The target was a flavin reductase family protein from Actinomycetota.

Target sequence: MVTADAQAPHSADGWPPPWEPVPLREPNGTGRRTLRDAMARFATGITVLTTGGECHHGMTANAFSSVSLEPPMVLCCVARSAAMHEAIMSARSFAVSVLGADQERLARYFADRGRPRGIAQFEGVGWTPGPHTGAPLLVGALAWLECALAEVYHGGDHSIFLGEVLEARCSSNQQALLFFGGGYHQVMSGGR

Starting minibinder sequence: SNLSAGERLALFVGFVQIMMEMKKRGVSKKKREAVNEKLMEGLKDDSLDAAEILQAVLELAQS

Here is the predicted structure of the unmutated complex.
Amino acid sequence: MVTADAQAPHSADGWPPPWEPVPLREPNGTGRRTLRDAMARFATGITVLTTGGECHHGMTANAFSSVSLEPPMVLCCVARSAAMHEAIMSARSFAVSVLGADQERLARYFADRGRPRGIAQFEGVGWTPGPHTGAPLLVGALAWLECALAEVYHGGDHSIFLGEVLEARCSSNQQALLFFGGGYHQVMSGGR
Amino acid sequence: SNLSAGERLALFVGFVQIMMEMKKRGVSKKKREAVNEKLMEGLKDDSLDAAEILQAVLELAQS
């Protein structure tokens, strides 16, 4: 489907305006990183990772990916310094709530280092315990996964947690919360 | 490292796929740990990009 604007103007050097030519940072140098800036234009969804058991915890994350459908595997990456790291190691399981467009407040809350610890963290948050893990599943999310921890790999200052999906469910809500350009955005749907 | 968050995630997905395949094929735990160490070495080397790191990981996994 082609609109009247399908042939957008280009500069004489072939790049569409506006742009600012800046060098990529040298391998050992400092300075502006054009690649870093370009990759910040790659939007991601937003999740909240949760654990149950003796020490409830939740943490906002976008370092999450499907790995395999059969067997059903996902991964998440968690800084080794984060409280969520010890929580997942202790629980040997975790859940994922994929946040909807109207849940920016939850995304900010579970990223806030000043939030309460343990179960108090979830006061004022709508949630229900996952039947497989006991981990909080956040009310209003687009989708939920409960995972058993299958493997832990070392990824520098992060660990890579490979989870086997025990159960996944989707809601009828399909309006995603996005992270883009260092901030939160919403999916704009036609007429919605 | 010098990798963006997106580059790191893509690298980690590729790495995990290699590790899962190694385990499926019955590769020893000792060798799988050595392959994870190769990833760690790559992440410490600021001169390597994600594709170079993943290639080094794959070459060790296949040796």
């Amino acid at each position: 489907m082609v609109t009247a604007d399908a042939q957008a103007p280009h500069s004489a050097d072939g790049w569409p305006p506006p742009w600012e030519p800046v060098p990529l940072r040298e391998p050992n140098g400092t300075g502006r990183r054009t690649l870093r800036d370009a990759m910040a234009r790659f939007a991601t969804g937003i999740t909240v990772l949760t654990t149950g058991g003796e020490c409830h915890h939740g943490m906002t994350a976008n370092a999450f990916s499907s790995v395999s459908l059969e067997p059903p595997m996902v991964l998440c990456c968690v800084a080794r310094s984060a409280a969520m790291h010890e929580a997942i190691m202790s629980a040997r399981s975790f859940a994922v709530s994929v946040l909807g467009a109207d849940q920016e407040r939850l995304a900010r809350y579970f990223a806030d280092r000043g939030r309460p610890r343990g179960i108090a963290q979830f006061e004022g948050v709508g949630w229900t315990p996952g039947p497989h893990t006991g981990a909080p599943l956040l009310v209003g999310a687009l989708a939920w996964l409960e995972c058993a921890l299958a493997e832990v790999y070392h990824g520098g200052d992060h660990s890579i947690f490979l989870g086997e999906v025990l159960e996944a469910r989707c809601s009828s809500n399909q309006q995603a919360l996005l992270f883009f350009g260092g901030g939160y955005h919403q999916v704009m749907s036609g007429g919605r | 490292s010098n990798l963006s968050a997106g580059e790191r995630l893509a690298l980690f997905v590729g790495f995990v796929q290699i590790m899962m395949e190694m385990k499926k094929r019955g590769v020893s735990k000792k060798k799988r740990e050595a392959v994870n160490e190769k990833l760690m070495e790559g992440l410490k080397d600021d001169s390597l990009d994600a594709a170079e790191i993943l290639q080094a990981v794959l070459e060790l996994a296949q040796s």

All structures and binding effects described here came from a predictive model, and none was measured in a laboratory.

The first design, N2T+F15T, had far lower predicted affinity than the start, which remained the running best. The binder's N2, in a loop, had made no lasting contact, whereas its F15, in helix 1, lay against the target's Y153 and I160. The model could not place the variant reliably. A small, polar threonine probably covered that hydrophobic surface poorly, though the edits were not tested separately.

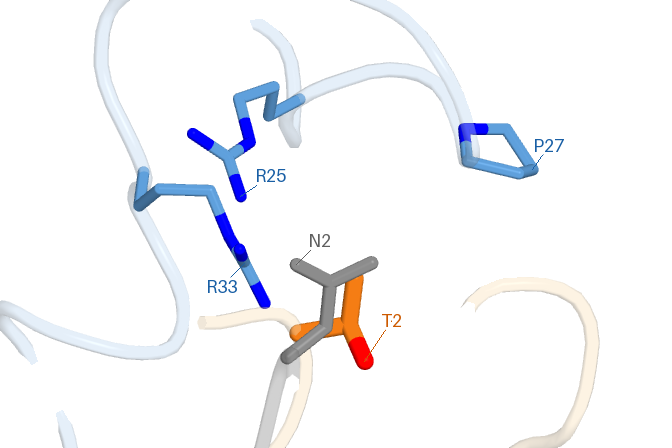
N2T is overlaid on the earlier pose near target R25, P27 and R33, with the old side chain gray, the new one orange and target residues blue. Each close-up shows one of several predicted models, with close polar atoms joined by dashes; the text goes by what most predictions agree on, which may be fewer bonds.

With F12H+M19I, predicted affinity fell sharply, and no dependable pose emerged. In helix 1, the binder's F12 had rested on the target's C77, G155 and I160, and its M19 on target Y153. Histidine is more polar than phenylalanine, and isoleucine is shorter and stiffer than methionine, so either could have loosened this packing.

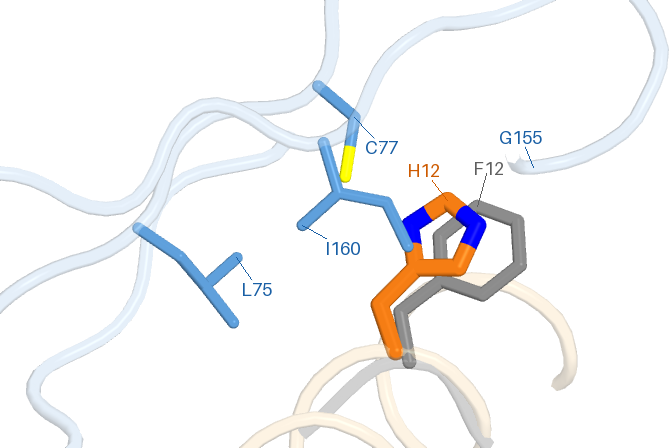
F12H is overlaid on the earlier pose beside target L75, C77, G155 and I160.

R8K+F15L was far inferior by the score and could not be positioned with confidence. The binder's R8, in helix 1, had only grazed the target's H158, and lysine preserved its charge. Suspicion therefore fell on position 15, where leucine was still hydrophobic but offered target Y153 and I160 no broad aromatic face.

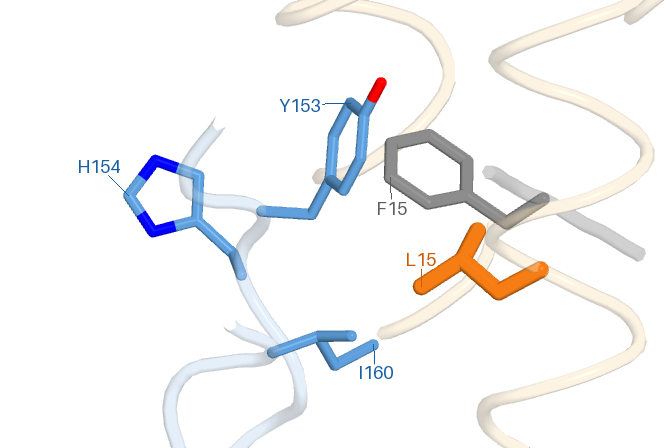
F15L is shown with target Y153, H154 and I160.

Predicted affinity decreased with E7K+M40I, whose pose was also uncertain. The binder's E7, in helix 1, had touched the target's L35, while its M40, in helix 2, lay across target H154, G155 and G156. Either the charge reversal or the branching of isoleucine close to the backbone might have been responsible.

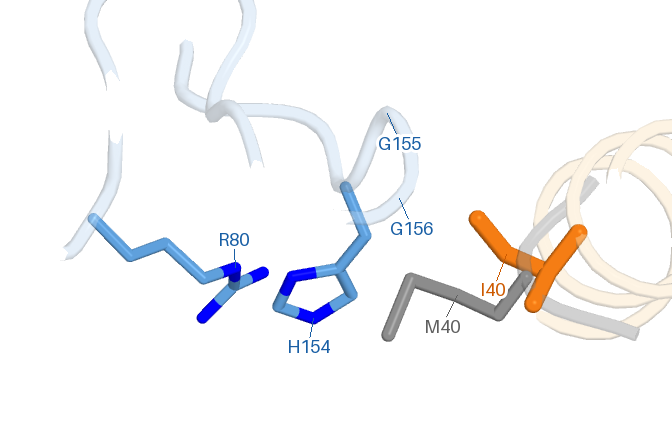
M40I is shown with target R80, H154, G155 and G156.

For R8P+F15N, predicted affinity was much lower, again without a trustworthy pose. Proline tends to disrupt a helix, and asparagine is a poor partner for the target's Y153 and I160. Every design that replaced the binder's F15 had fared badly, suggesting a need for the ring, although each carried another edit too.

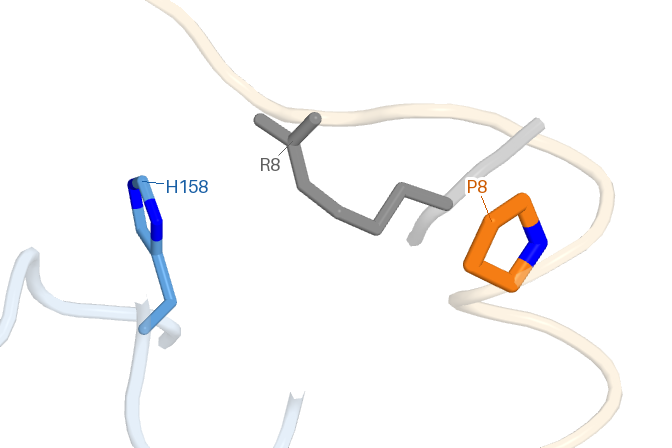
R8P is shown with target H158.

R8E+L43F was inferior to the start by the score. The binder's E8 lost the faint contact with target H158, while F43, in helix 2, reached the target's G156 as well as the G155 that leucine had covered. The wider contact did not bring a net gain, and the cost could have come from either the bulkier ring or the reversed charge.

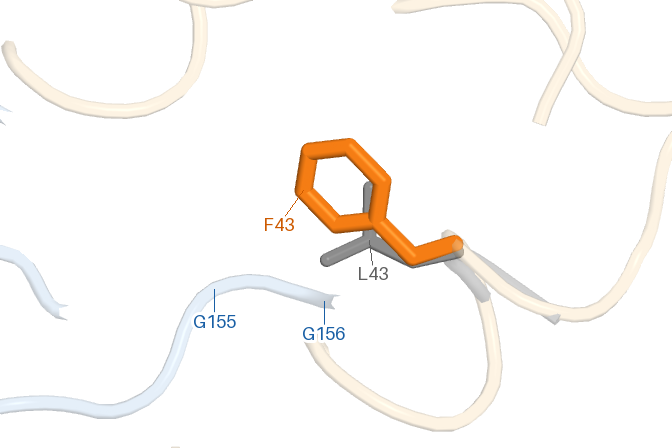
L43F is shown with target G155 and G156.

M40E raised predicted affinity and became the running best. Where methionine had spanned the target's H154, G155 and G156, glutamate packed against H154 alone, and the binder's M20 also lost touch with target M73. These contacts did not explain the gain. A carboxylate might suit the exposed backbone of this strand and loop, but that was only an inference.

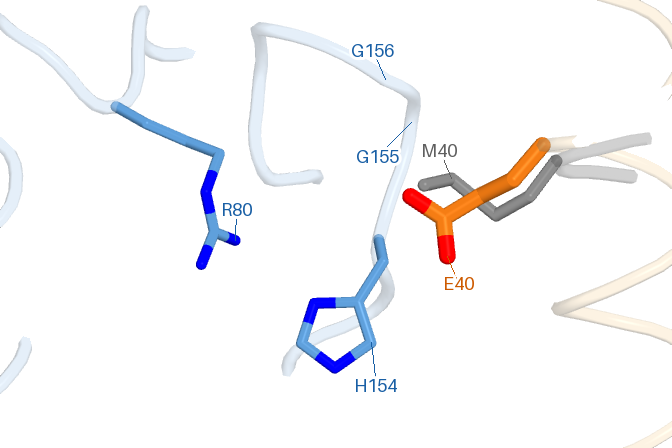
M40E is shown with target R80, H154, G155 and G156.

Adding L39I to the new running best made predicted affinity fall steeply and left the pose unresolved. The binder's L39, in helix 2, had merely brushed the target's H154, G155 and I160. Since the edit came alone and only moved a branch point, shape evidently mattered, perhaps for holding the binder's helices together.

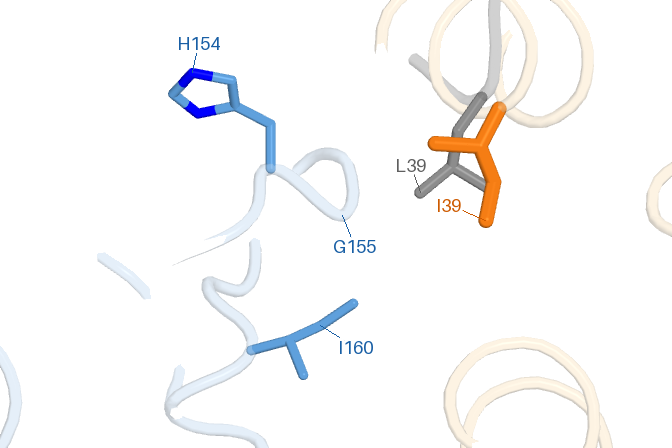
L39I is shown with target H154, G155 and I160.

Predicted affinity was lower for L9F+E40K. In helix 1, the binder's L9 had touched the target's A63, and phenylalanine extended to target F64, S65, L75 and C77 as well. Binder K40 still lay against target H154, and binder M20 regained target M73. The extra packing may have been strained, or outweighed by the loss of the favorable glutamate.

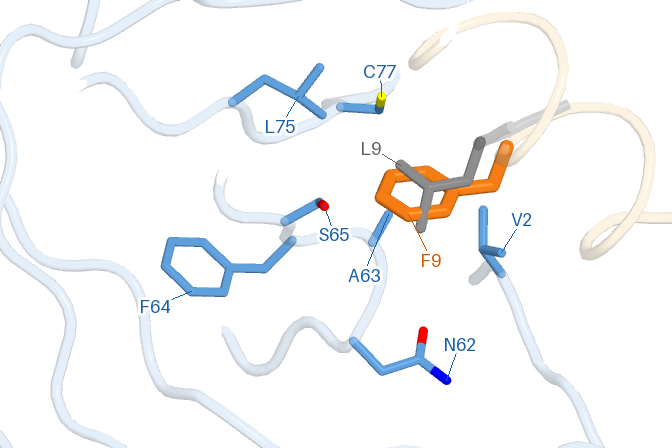
L9F is shown with target residues including A63, F64, S65, L75 and C77.

L39Y+E40M brought a large decrease in predicted affinity, with no reliable placement. It gave up the binder's E40 and put a bulky ring where L39 had skimmed the target's H154, G155 and I160. Because the start had docked with M40, tyrosine was the likely reason for the lost pose, reinforcing the idea that position 39 needed leucine's shape.

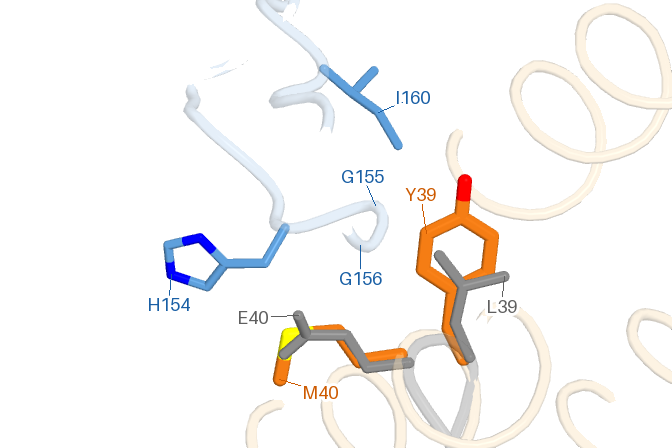
L39Y+E40M is overlaid on the earlier pose near target H154, G155, G156 and I160.

G6Q+L43I was superior by the score and took over as the running best, keeping E40. The binder's G6, in helix 1, had hardly reached the target's M39. Glutamine packed against that residue and hydrogen-bonded to the backbone of target M39 and F42. Binder I43 stayed on target G155, and binder R8 settled against target H158. Glutamine's reach and greater helix propensity offered a plausible explanation, though its effect was not isolated.

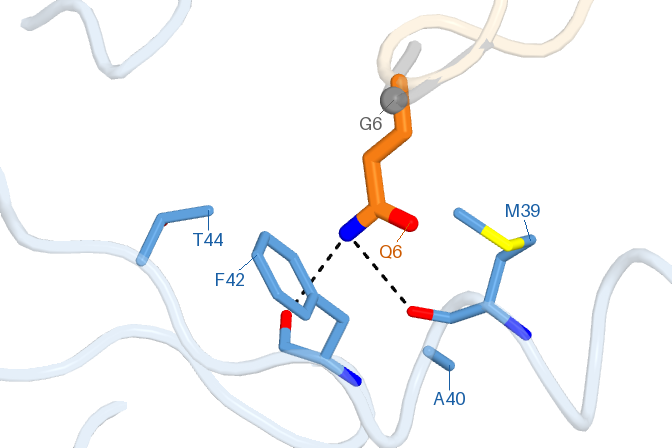
G6Q is shown with target M39, A40, F42 and T44.

Predicted affinity rose with Q17K+I43L, which became the running best with Q6 and E40 retained. In helix 1, the binder's Q17 had only skirted the target's V67, whereas lysine packed against it, presumably through its long hydrocarbon stem. The restored binder L43 covered target G155 as isoleucine had, and binder R8 no longer packed on target H158. Either edit could have supplied the gain.

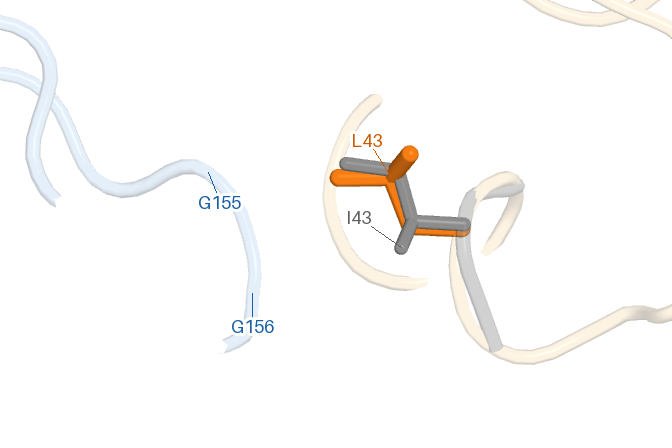
I43L is shown with target G155 and G156.

L9Y+L43T lowered predicted affinity greatly. The binder's Y9 spread from target A63 onto F64 and S65, hydrogen-bonding to the F64 backbone and to S65. Binder T43 added a hydrogen bond to the target's G155 backbone, and binder R8 and F12 engaged target H158. However, binder V16 lost target L162, and binder E40 lost a hydrogen bond that it had by then formed to the target's G156 backbone. The new polar contacts may have come at the price of a shifted fit and of shedding bound water.

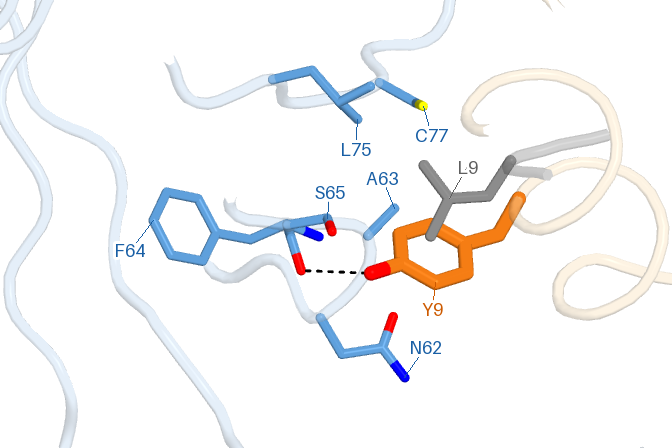
L9Y is shown with target residues including A63, F64 and S65.

With N36A+Q62L, predicted affinity decreased. The binder's N36, in helix 2, had packed against the target's H154 and hydrogen-bonded to its backbone, and alanine did neither. Binder position 62, in helix 3, had no stable contact before or after, so losing the asparagine's amide was the likelier cause.

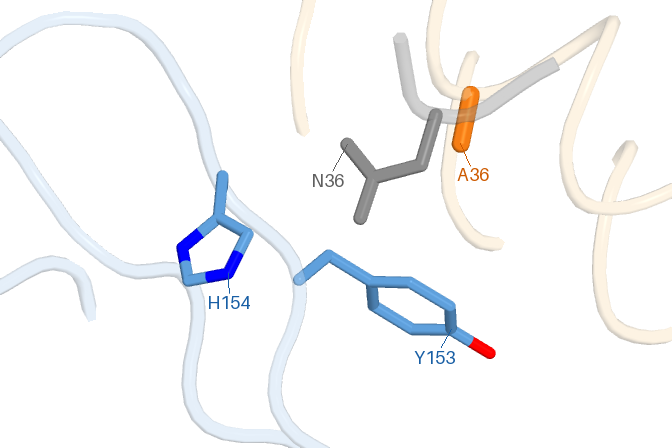
N36A is shown with target Y153 and H154.

E40P was far inferior by the score and yielded no credible pose. It removed the binder glutamate that lay against target H154 and hydrogen-bonded to the G156 backbone. Proline, which lacks a backbone NH, probably distorted helix 2 as well.

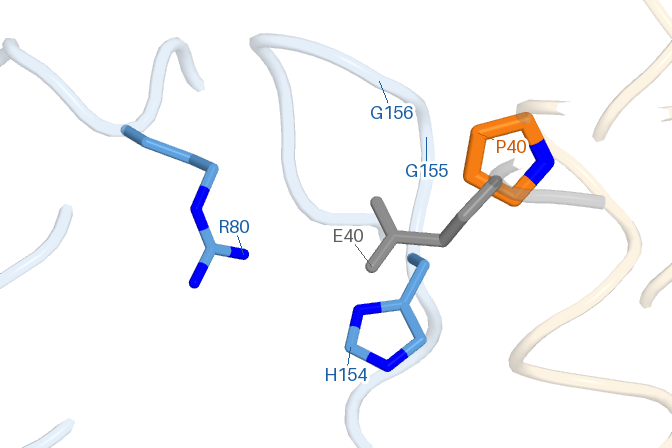
E40P is shown with target R80, H154, G155 and G156.

The best design overall combined G6Q+Q17K+M40E. It was far superior to the start by the score, and its interface was modelled with confidence.

Final sequence: SNLSAQERLALFVGFVKIMMEMKKRGVSKKKREAVNEKLEEGLKDDSLDAAEILQAVLELAQS

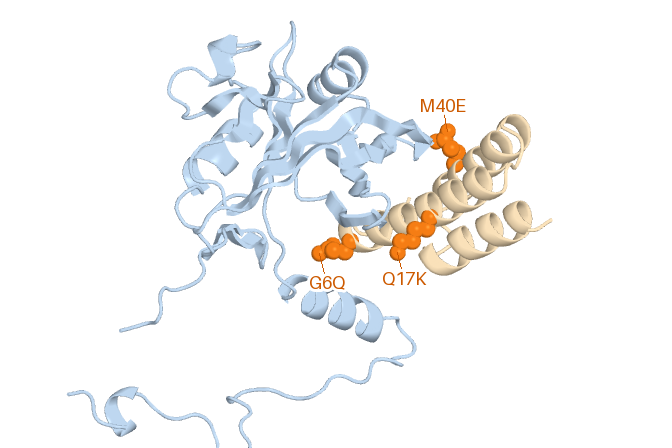
The final complex is shown with the target pale blue, the binder pale orange and the side chains that differ from the start as orange spheres.

The predictions favored a hydrophobic face on the binder's helix 1, laid mainly across the target's strands. Aromatic F12 covered target C77, G155 and I160, and aromatic F15 covered target Y153 and I160. The binder's aliphatic L9, V13, V16, M19 and M20 packed over target A63, V67, L75, Y153 and L162. Binder K17 leaned on target V67, and binder K23 formed a salt bridge with target E151, although several of these binder positions were never varied. Binder Q6 arrived with a predicted gain, but its contacts did not persist in the final model.

Along the target's H154 to G156, the predictions favored polar side chains able to bond to backbone, namely the binder's N36 and E40, together with leucine at 39 and an aliphatic residue at 43. They disfavored designs that replaced the binder's F12, F15, N36 or L39, placed aromatics at 9 or 43, or put proline in a helix. More contacts did not by themselves mean higher predicted affinity.